# Nanobody variants against a peptidase M23 domain-containing protein

The target was a peptidase M23 domain-containing protein from Pseudomonadota.

Target sequence: MALAPAVPDGAFASLRGQMRAPVSGKIAARFGAKRGQAKWKGMFIQAAEGADVRAVAGGRVVFANWMRGFGNLVIVDHGSQYLSIYGNNHALLKHAGDAVKAGDTIASAGSTGGNEESGLYFELRHLGRAFDPASWIKF

Starting nanobody (VHH), numbered sequentially along the chain: EVQLVESGGGLVQPGRSLTLSCAASGFLFFLYKVGWYRQAPGKQRELVAAIENGITNYADSVKGRFTISRDNAKNSIYLQMNSLRPEDTALYYCAAIYDGFTLKTYWGQGTQVTVSS

Here is the predicted structure of the unmutated complex.
């Protein structure tokens, strides 16, 4: 028996231009910026270790564990094939299966992704495709 | 443990078809771009086909003959190879690449495709 979605279809799409940043800090790398022969698929937000990392929208946690290349990683499914991805965390405060609301604290910022800089790696995907979070976030 | 395991290679006559498969496990497959590479004897490994953000890319030598696909539900990558030629003879590798935050590449061990009369 399939579980009901944690949020209505279309709720994530309504956040375009109004999304709160997932952590307080300074954008140190933007979507699409060059990194060698590749381009960033998300953004890096420089923040103090331990800073609260918050879900950008309601949804369900579908992954919450350490992952090579990401460090301590949370992924939230927002319905309508939207995902938000939160990497580099110091600590994770949720488990897979947990429901979350926009603004809920889900992790604390860290440096666990193989980067010396403290902060949050933040990536958005729709239909499996990464897209620029900056056009969604109200700064 | 991360694994990429190719299968479907073999010896075939020119003009025939093969389907290569690659089974992935041990990582968040859906976050990775995927591709097939090949290495012929005495040559460097070269890109054959890739899928990145839903967009396919092919080497000029295989356009119109080869089709890459992926199935995220089955953690699988496929290469349909039609109208095979002797110059397609090579060891074929699947690869998964994440370049969002840190660059991470996983390679399979390869499957041999030999095209000869």
């Amino acid at each position: 028996m399939a579980l009901a979605p944690a949020v209505p279809d279309g709720a994530f799409a309504s956040l375009r231009g109004q999304m709160r940043a997932p952590v307080s800090g300074k954008i140190a790398a933007r979507f699409g910026a060059k990194r060698g022969q590749a381009k960033w698929k998300g953004m890096f937000i420089q923040a103090a270790e331990g800073a609260d990392v918050r879900a950008v929208a309601g949804g369900r946690v579908v992954f919450a564990n350490w992952m090579r290349g990401f460090g301590n990683l949370v992924i939230v499914d927002h319905g309508s094939q939207y995902l938000s991805i939160y990497g580099n965390n110091h600590a994770l405060l949720k488990h897979a299966g947990d429901a979350v609301k926009a603004g809920d604290t889900i992790a604390s910022a860290g440096s666990t992704g193989g980067n010396e800089e403290s902060g949050l790696y933040f990536e958005l995907r729709h239909l499996g495709r990464a897209f620029d979070p900056a056009s969604w976030i109200k700064f | 443990e991360v694994q990429l395991v190719e299968s479907g290679g073999g010896l075939v006559q020119p003009g025939r078809s093969l389907t290569l498969s690659c089974a992935a496990s041990g990582f968040l497959f859906f976050l990775y771009k995927v591709g097939w590479y090949r290495q012929a004897p005495g040559k460097q490994r070269e890109l054959v086909a890739a899928i990145e953000n839903g967009i396919t890319n092919y080497a000029d030598s295989v356009k119109g003959r080869f089709t890459i696909s992926r199935d995220n539900a089955k953690n699988s990558i496929y290469l349909q190879m039609n109208s095979l030629r002797p110059e397609d003879t090579a060891l074929y590798y699947c690869a998964a690449i994440y370049d969002g935050f840190t660059l991470k590449t996983y390679w399979g061990q390869g499957t041999q495709v030999t095209v000869s009369s």

All structures and binding outcomes below were predicted computationally, and none was measured.

## 1. Leu28→Ile/Asn53→Gly

With Leu28→Ile/Asn53→Gly, in CDR1 and CDR2, the design ranked level with the start, which remained the running best. Ile28 still lay against target Phe63 and Met67 and also reached Ile75. Gly53 stopped packing against target Arg129 but kept the backbone hydrogen bond to it, which needs no side chain.

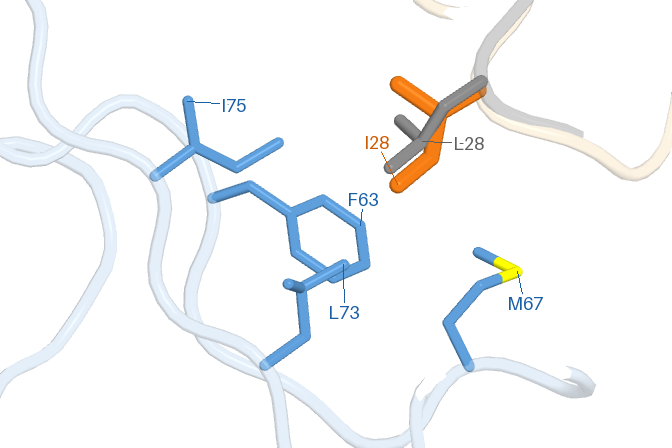
Leu28→Ile beside target Phe63, Met67 and Ile75, with the old side chain gray, the new one orange and target residues blue. Here and below, any dashes link polar atoms that lie close in one sampled model; only those that persist from model to model count as bonds in the text.

## 2. Asp99→Asn

The predicted effect of Asp99→Asn in CDR3 was negative. Asp99 had contacted target Ala38 and hydrogen-bonded through its backbone to target Arg35. The neutral amide variant could not be placed reliably, so contacts offered no explanation.

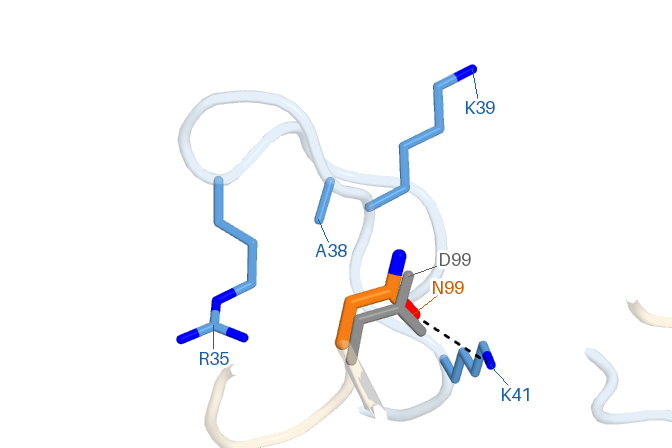
Asp99→Asn near target Arg35, Ala38, Lys39 and Lys41.

## 3. Thr102→Trp

Thr102→Trp in CDR3 ranked worse than the running best. Threonine had hydrogen-bonded to the backbone of target Gly69. No dependable binding mode emerged for tryptophan, whose large indole may fit poorly beside that loop.

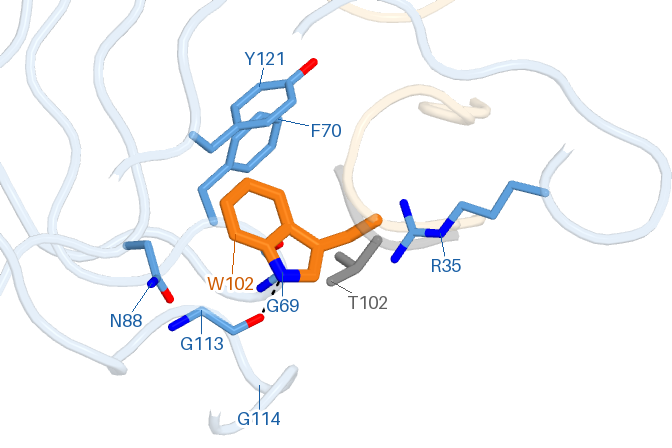
Thr102→Trp near target Gly69, Phe70, Gly113 and Gly114.

## 4. Phe101→Asp

Phe101→Asp in CDR3 had a roughly neutral predicted effect and was not kept. The ring had nestled among target Trp40, Phe70, Asn88, Gly113, Asn115 and Tyr121. Aspartate instead formed a salt bridge with target Arg35, and the shifted binder gained hydrogen bonds to target Arg68 and Gly69, perhaps offsetting the lost packing.

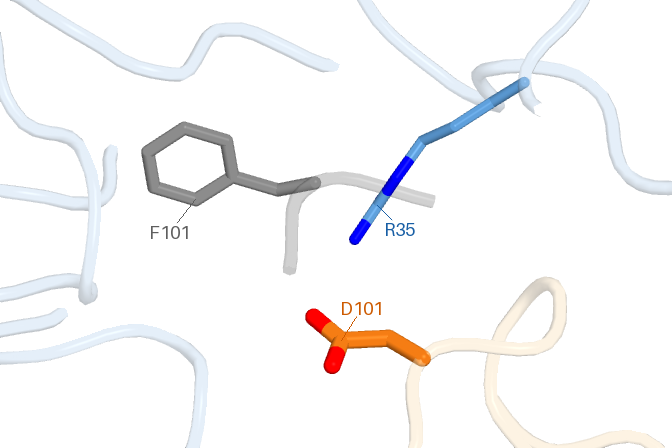
Phe101→Asp beside target Arg35, with the old binder laid onto the new pose.

## 5. Gly100→Tyr

The CDR3 mutation Gly100→Tyr was expected to reduce affinity. Glycine's backbone had hydrogen-bonded to target Arg35 and Tyr121. Tyrosine kept the first bond and added contacts with target Trp40 and Lys41, but neither it nor binder Tyr98 now bonded to Tyr121. Making room for a side chain probably disturbed the loop's fit.

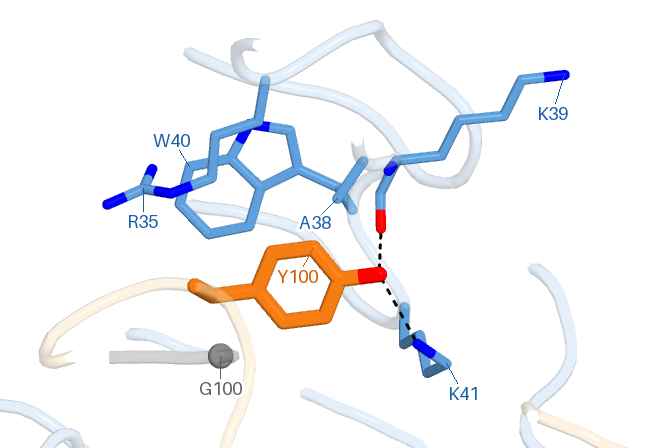
Gly100→Tyr near target Arg35, Trp40 and Lys41, with the old binder laid onto the new pose.

## 6. Leu31→Tyr

Leu31→Tyr in CDR1 ranked far worse. Leucine had rested against target Phe70 and Arg125, with a backbone hydrogen bond to the latter. The variant's placement was uncertain, so a poor fit of the larger, more polar ring is only an inference.

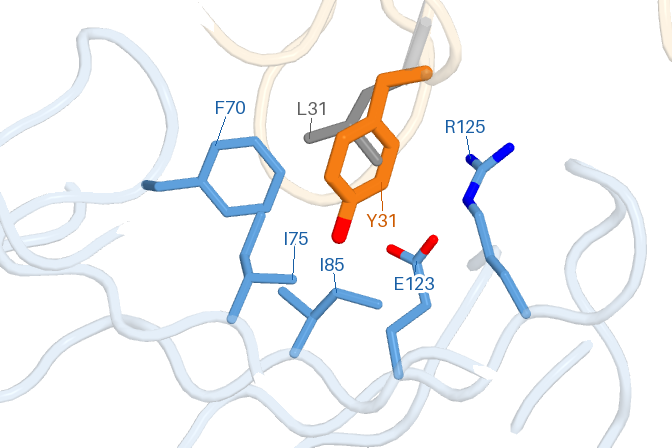
Leu31→Tyr near target Phe70, Ile75 and Arg125.

## 7. Gly100→Asp/Thr102→Asp

For Gly100→Asp/Thr102→Asp, the predicted effect was negative. The binder shifted, position 100 exchanged its backbone bonds to target Arg35 and Tyr121 for contact with Ala38, and position 102 lost its bond to target Gly69. A new salt bridge from binder Asp99 to Arg35 apparently did not compensate, although neither mutation could be blamed individually.

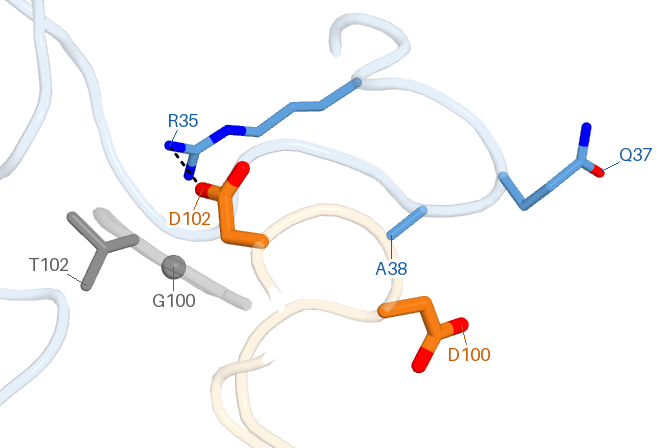
Gly100→Asp/Thr102→Asp near target Arg35, Gln37 and Ala38, with the old binder laid onto the new pose.

## 8. Asp99→Asn/Phe101→Val

Asp99→Asn/Phe101→Val was expected to enhance affinity, and this design became the running best. Asn99 hydrogen-bonded to target Arg35 and the Lys39 backbone. Val101 gave up phenylalanine's contacts with target Trp40 and Asn115, kept the others and added a backbone-to-backbone bond with target Gly69. Because Asp99→Asn alone had ranked worse, the gain appeared to depend on valine, whose compactness may let the backbones approach.

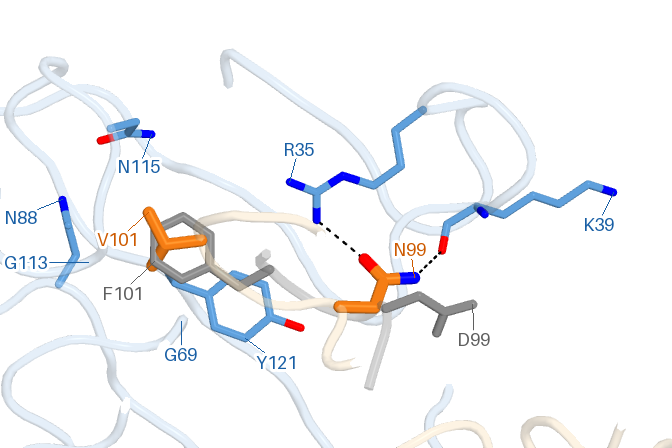
Asp99→Asn/Phe101→Val among target Arg35, Lys39, Gly69, Asn88 and Tyr121.

## 9. Tyr98→Ser

Tyr98→Ser in CDR3 ranked far better and was carried forward. Tyrosine had pressed against target Arg68 and Gly69, whereas serine only grazed that loop, and binder Tyr32 now reached target Phe70. Removing the ring may have relieved crowding and let CDR1 settle.

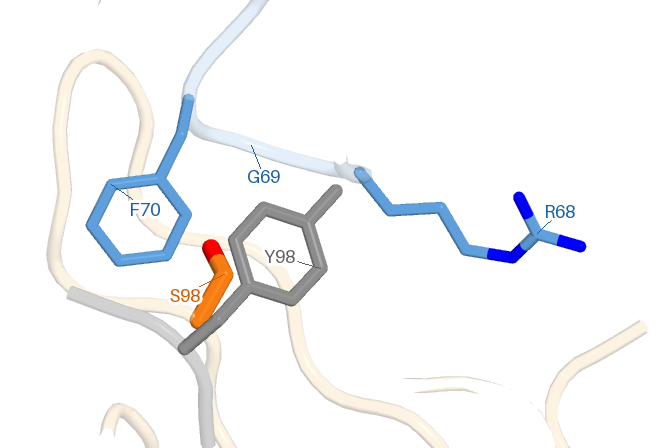
Tyr98→Ser beside target Arg68, Gly69 and Phe70.

## 10. Asn99→Trp

Asn99→Trp had a negative predicted effect. Tryptophan lay against target Lys41 and bonded to Arg35 through its own backbone, but asparagine's hydrogen bond to the target Lys39 backbone was gone. This polar site seemed to suit a small polar residue better.

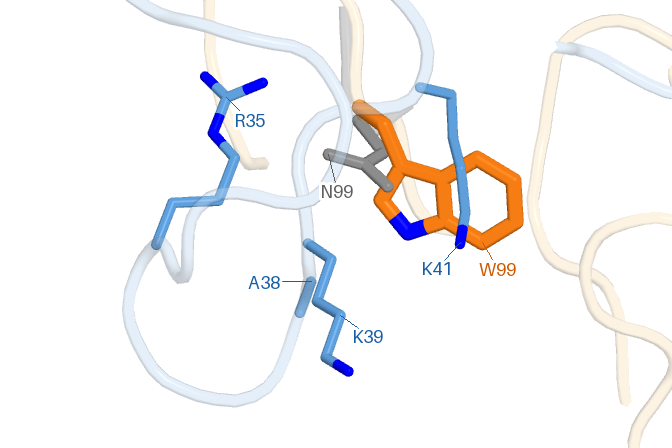
Asn99→Trp near target Arg35, Lys39 and Lys41.

## 11. Ile55→Thr/Asn99→Asp

Ile55→Thr/Asn99→Asp left predicted affinity about unchanged, and the running best stood. Position 55 in CDR2 made little target contact with either residue. Asp99 traded the hydrogen bond to target Lys39 for a salt bridge with target Lys41, plausibly an even exchange.

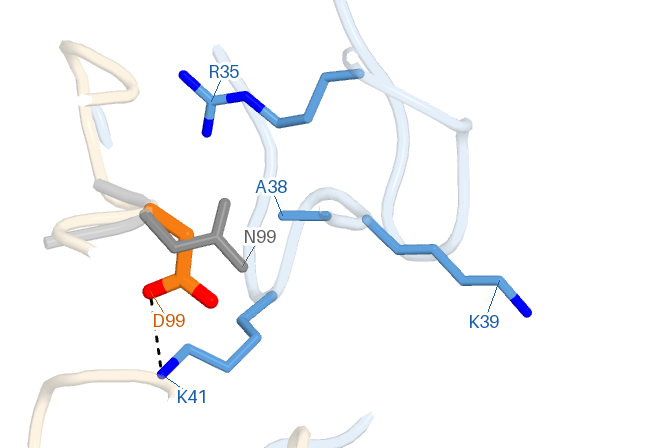
Asn99→Asp near target Arg35, Lys39 and Lys41.

## 12. Glu52→Lys/Asn53→Asp

The CDR2 pair Glu52→Lys/Asn53→Asp was expected to reduce affinity sharply. Glu52 had contacted target Lys41, so lysine brought two positive charges together. Asp53 lost asparagine's packing and hydrogen bond with target Ala130 and merely brushed Gly128. Either change, or both, could have been responsible.

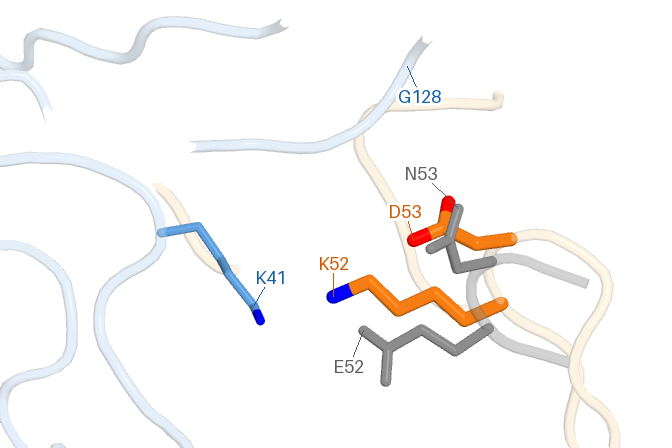
Glu52→Lys/Asn53→Asp near target Lys41 and Gly128, with the old binder laid onto the new pose.

## 13. Val101→Leu

With Val101→Leu, the design ranked far worse. Leucine reached target Trp40 but lost the Asn88 contact and the backbone bond to Gly69. Binder Tyr32 also left target Phe70, and binder Asn99 lost its bonds to target Arg35 and Lys39, suggesting that the longer side chain unseated its neighbors.

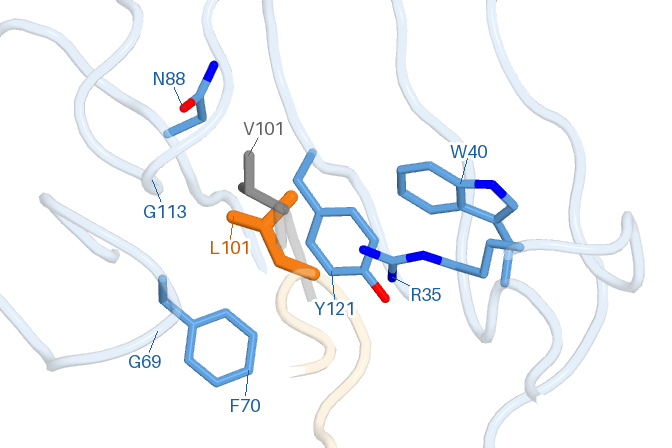
Val101→Leu among target Trp40, Gly69, Phe70, Asn88 and Tyr121.

## 14. Val101→Asn

The predicted effect of Val101→Asn was negative. Asparagine retained valine's contacts and added a hydrogen bond to the target Gly113 backbone, so contacts alone did not explain the result. Stripping water from an amide beside target Phe70 and Tyr121 may have cost more than that bond returned.

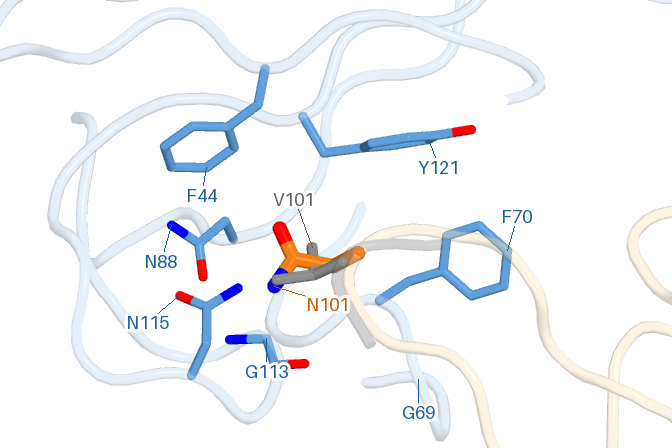
Val101→Asn among target Phe70, Asn88, Gly113 and Tyr121.

## 15. Leu28→Met

Leu28→Met in CDR1 was expected to reduce affinity greatly. Leucine had sat against target Phe63 and Met67, while the variant yielded no trustworthy complex. Flexible, unbranched methionine may match this hydrophobic patch less well.

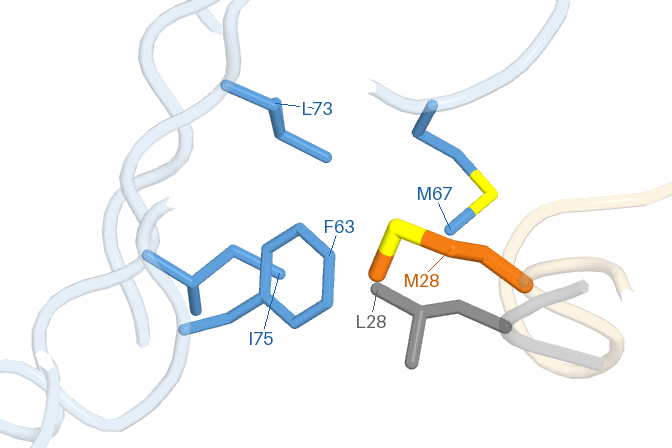
Leu28→Met near target Phe63 and Met67, with the variant laid onto the earlier design's pose.

## 16. Leu28→Phe

Leu28→Phe ranked far worse than the running best. The ring kept leucine's contacts with target Phe63 and Met67 and added Ile75, leaving the decline unexplained. Since isoleucine reached the same residues and was tolerated in design 1, a branched aliphatic shape may be what mattered.

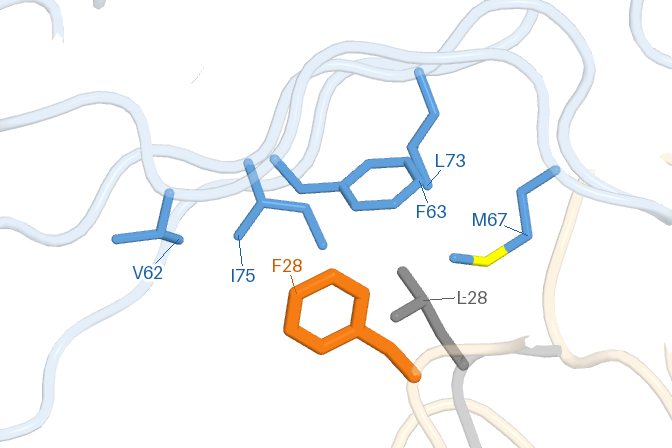
Leu28→Phe near target Phe63, Met67 and Ile75.

## 17. Lys33→Asp

Lys33→Asp in CDR1 had a positive predicted effect and was kept. Lysine had scarcely reached target Gln37, whereas aspartate formed a salt bridge with target Lys41, making charge complementarity the likely cause. Binder Glu52 lost its contact with Lys41, while binder Leu31 and Gly54 gained backbone hydrogen bonds to target Arg125 and Arg129, respectively.

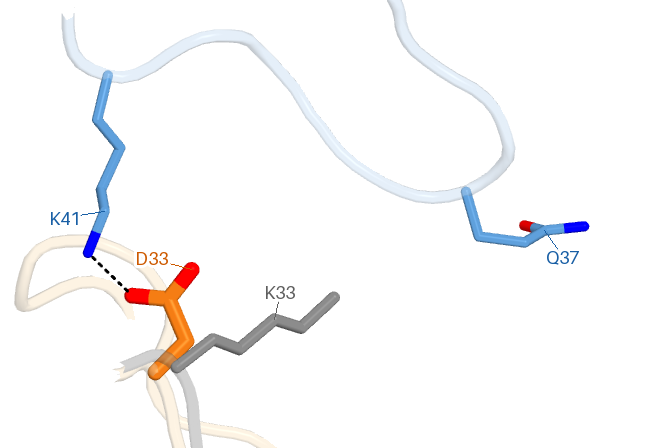
Lys33→Asp beside target Gln37 and Lys41.

## Final design and what the predictions favor

The best design overall carried Lys33→Asp/Tyr98→Ser/Asp99→Asn/Phe101→Val. It ranked far better than the start, and its interface was predicted with confidence.

Final sequence: EVQLVESGGGLVQPGRSLTLSCAASGFLFFLYDVGWYRQAPGKQRELVAAIENGITNYADSVKGRFTISRDNAKNSIYLQMNSLRPEDTALYYCAAISNGVTLKTYWGQGTQVTVSS

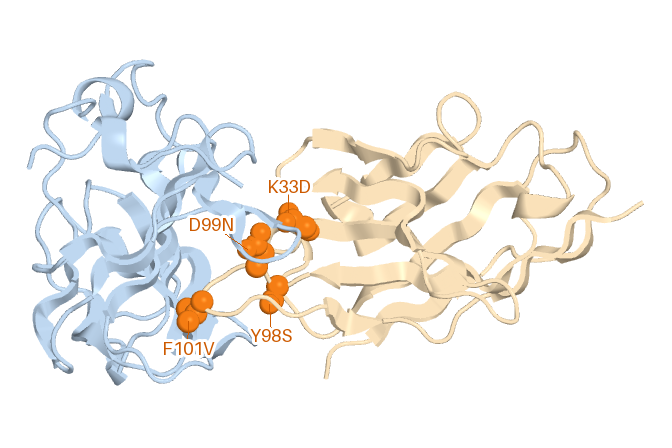
The final complex, with the target pale blue, the binder pale orange and side chains that differ from the start as orange spheres.

The predictions favored a CDR3 with small side chains and a backbone that hydrogen-bonds to target Arg35 and Gly69. This meant serine at binder position 98, asparagine or aspartate at 99, glycine at 100 and threonine at 102. At 101, compact, nonpolar valine best suited the site lined by target Phe70, Asn88, Gly113 and Tyr121.

In CDR1, they favored branched aliphatic side chains, with Leu28 against target Phe63 and Met67 and Leu31 against target Phe70 and Ile75. An acidic residue at binder position 33 complemented target Lys41, while Asn53 in CDR2 bonded to the backbone of target Ala130.

They disfavored bulky aromatics at binder positions 28, 31, 98, 99, 100 and 102, methionine at 28, and leucine or asparagine at 101. Two combinations were also disfavored: aspartates at both 100 and 102, and aspartate at 53 with a lysine at 52 facing target Lys41.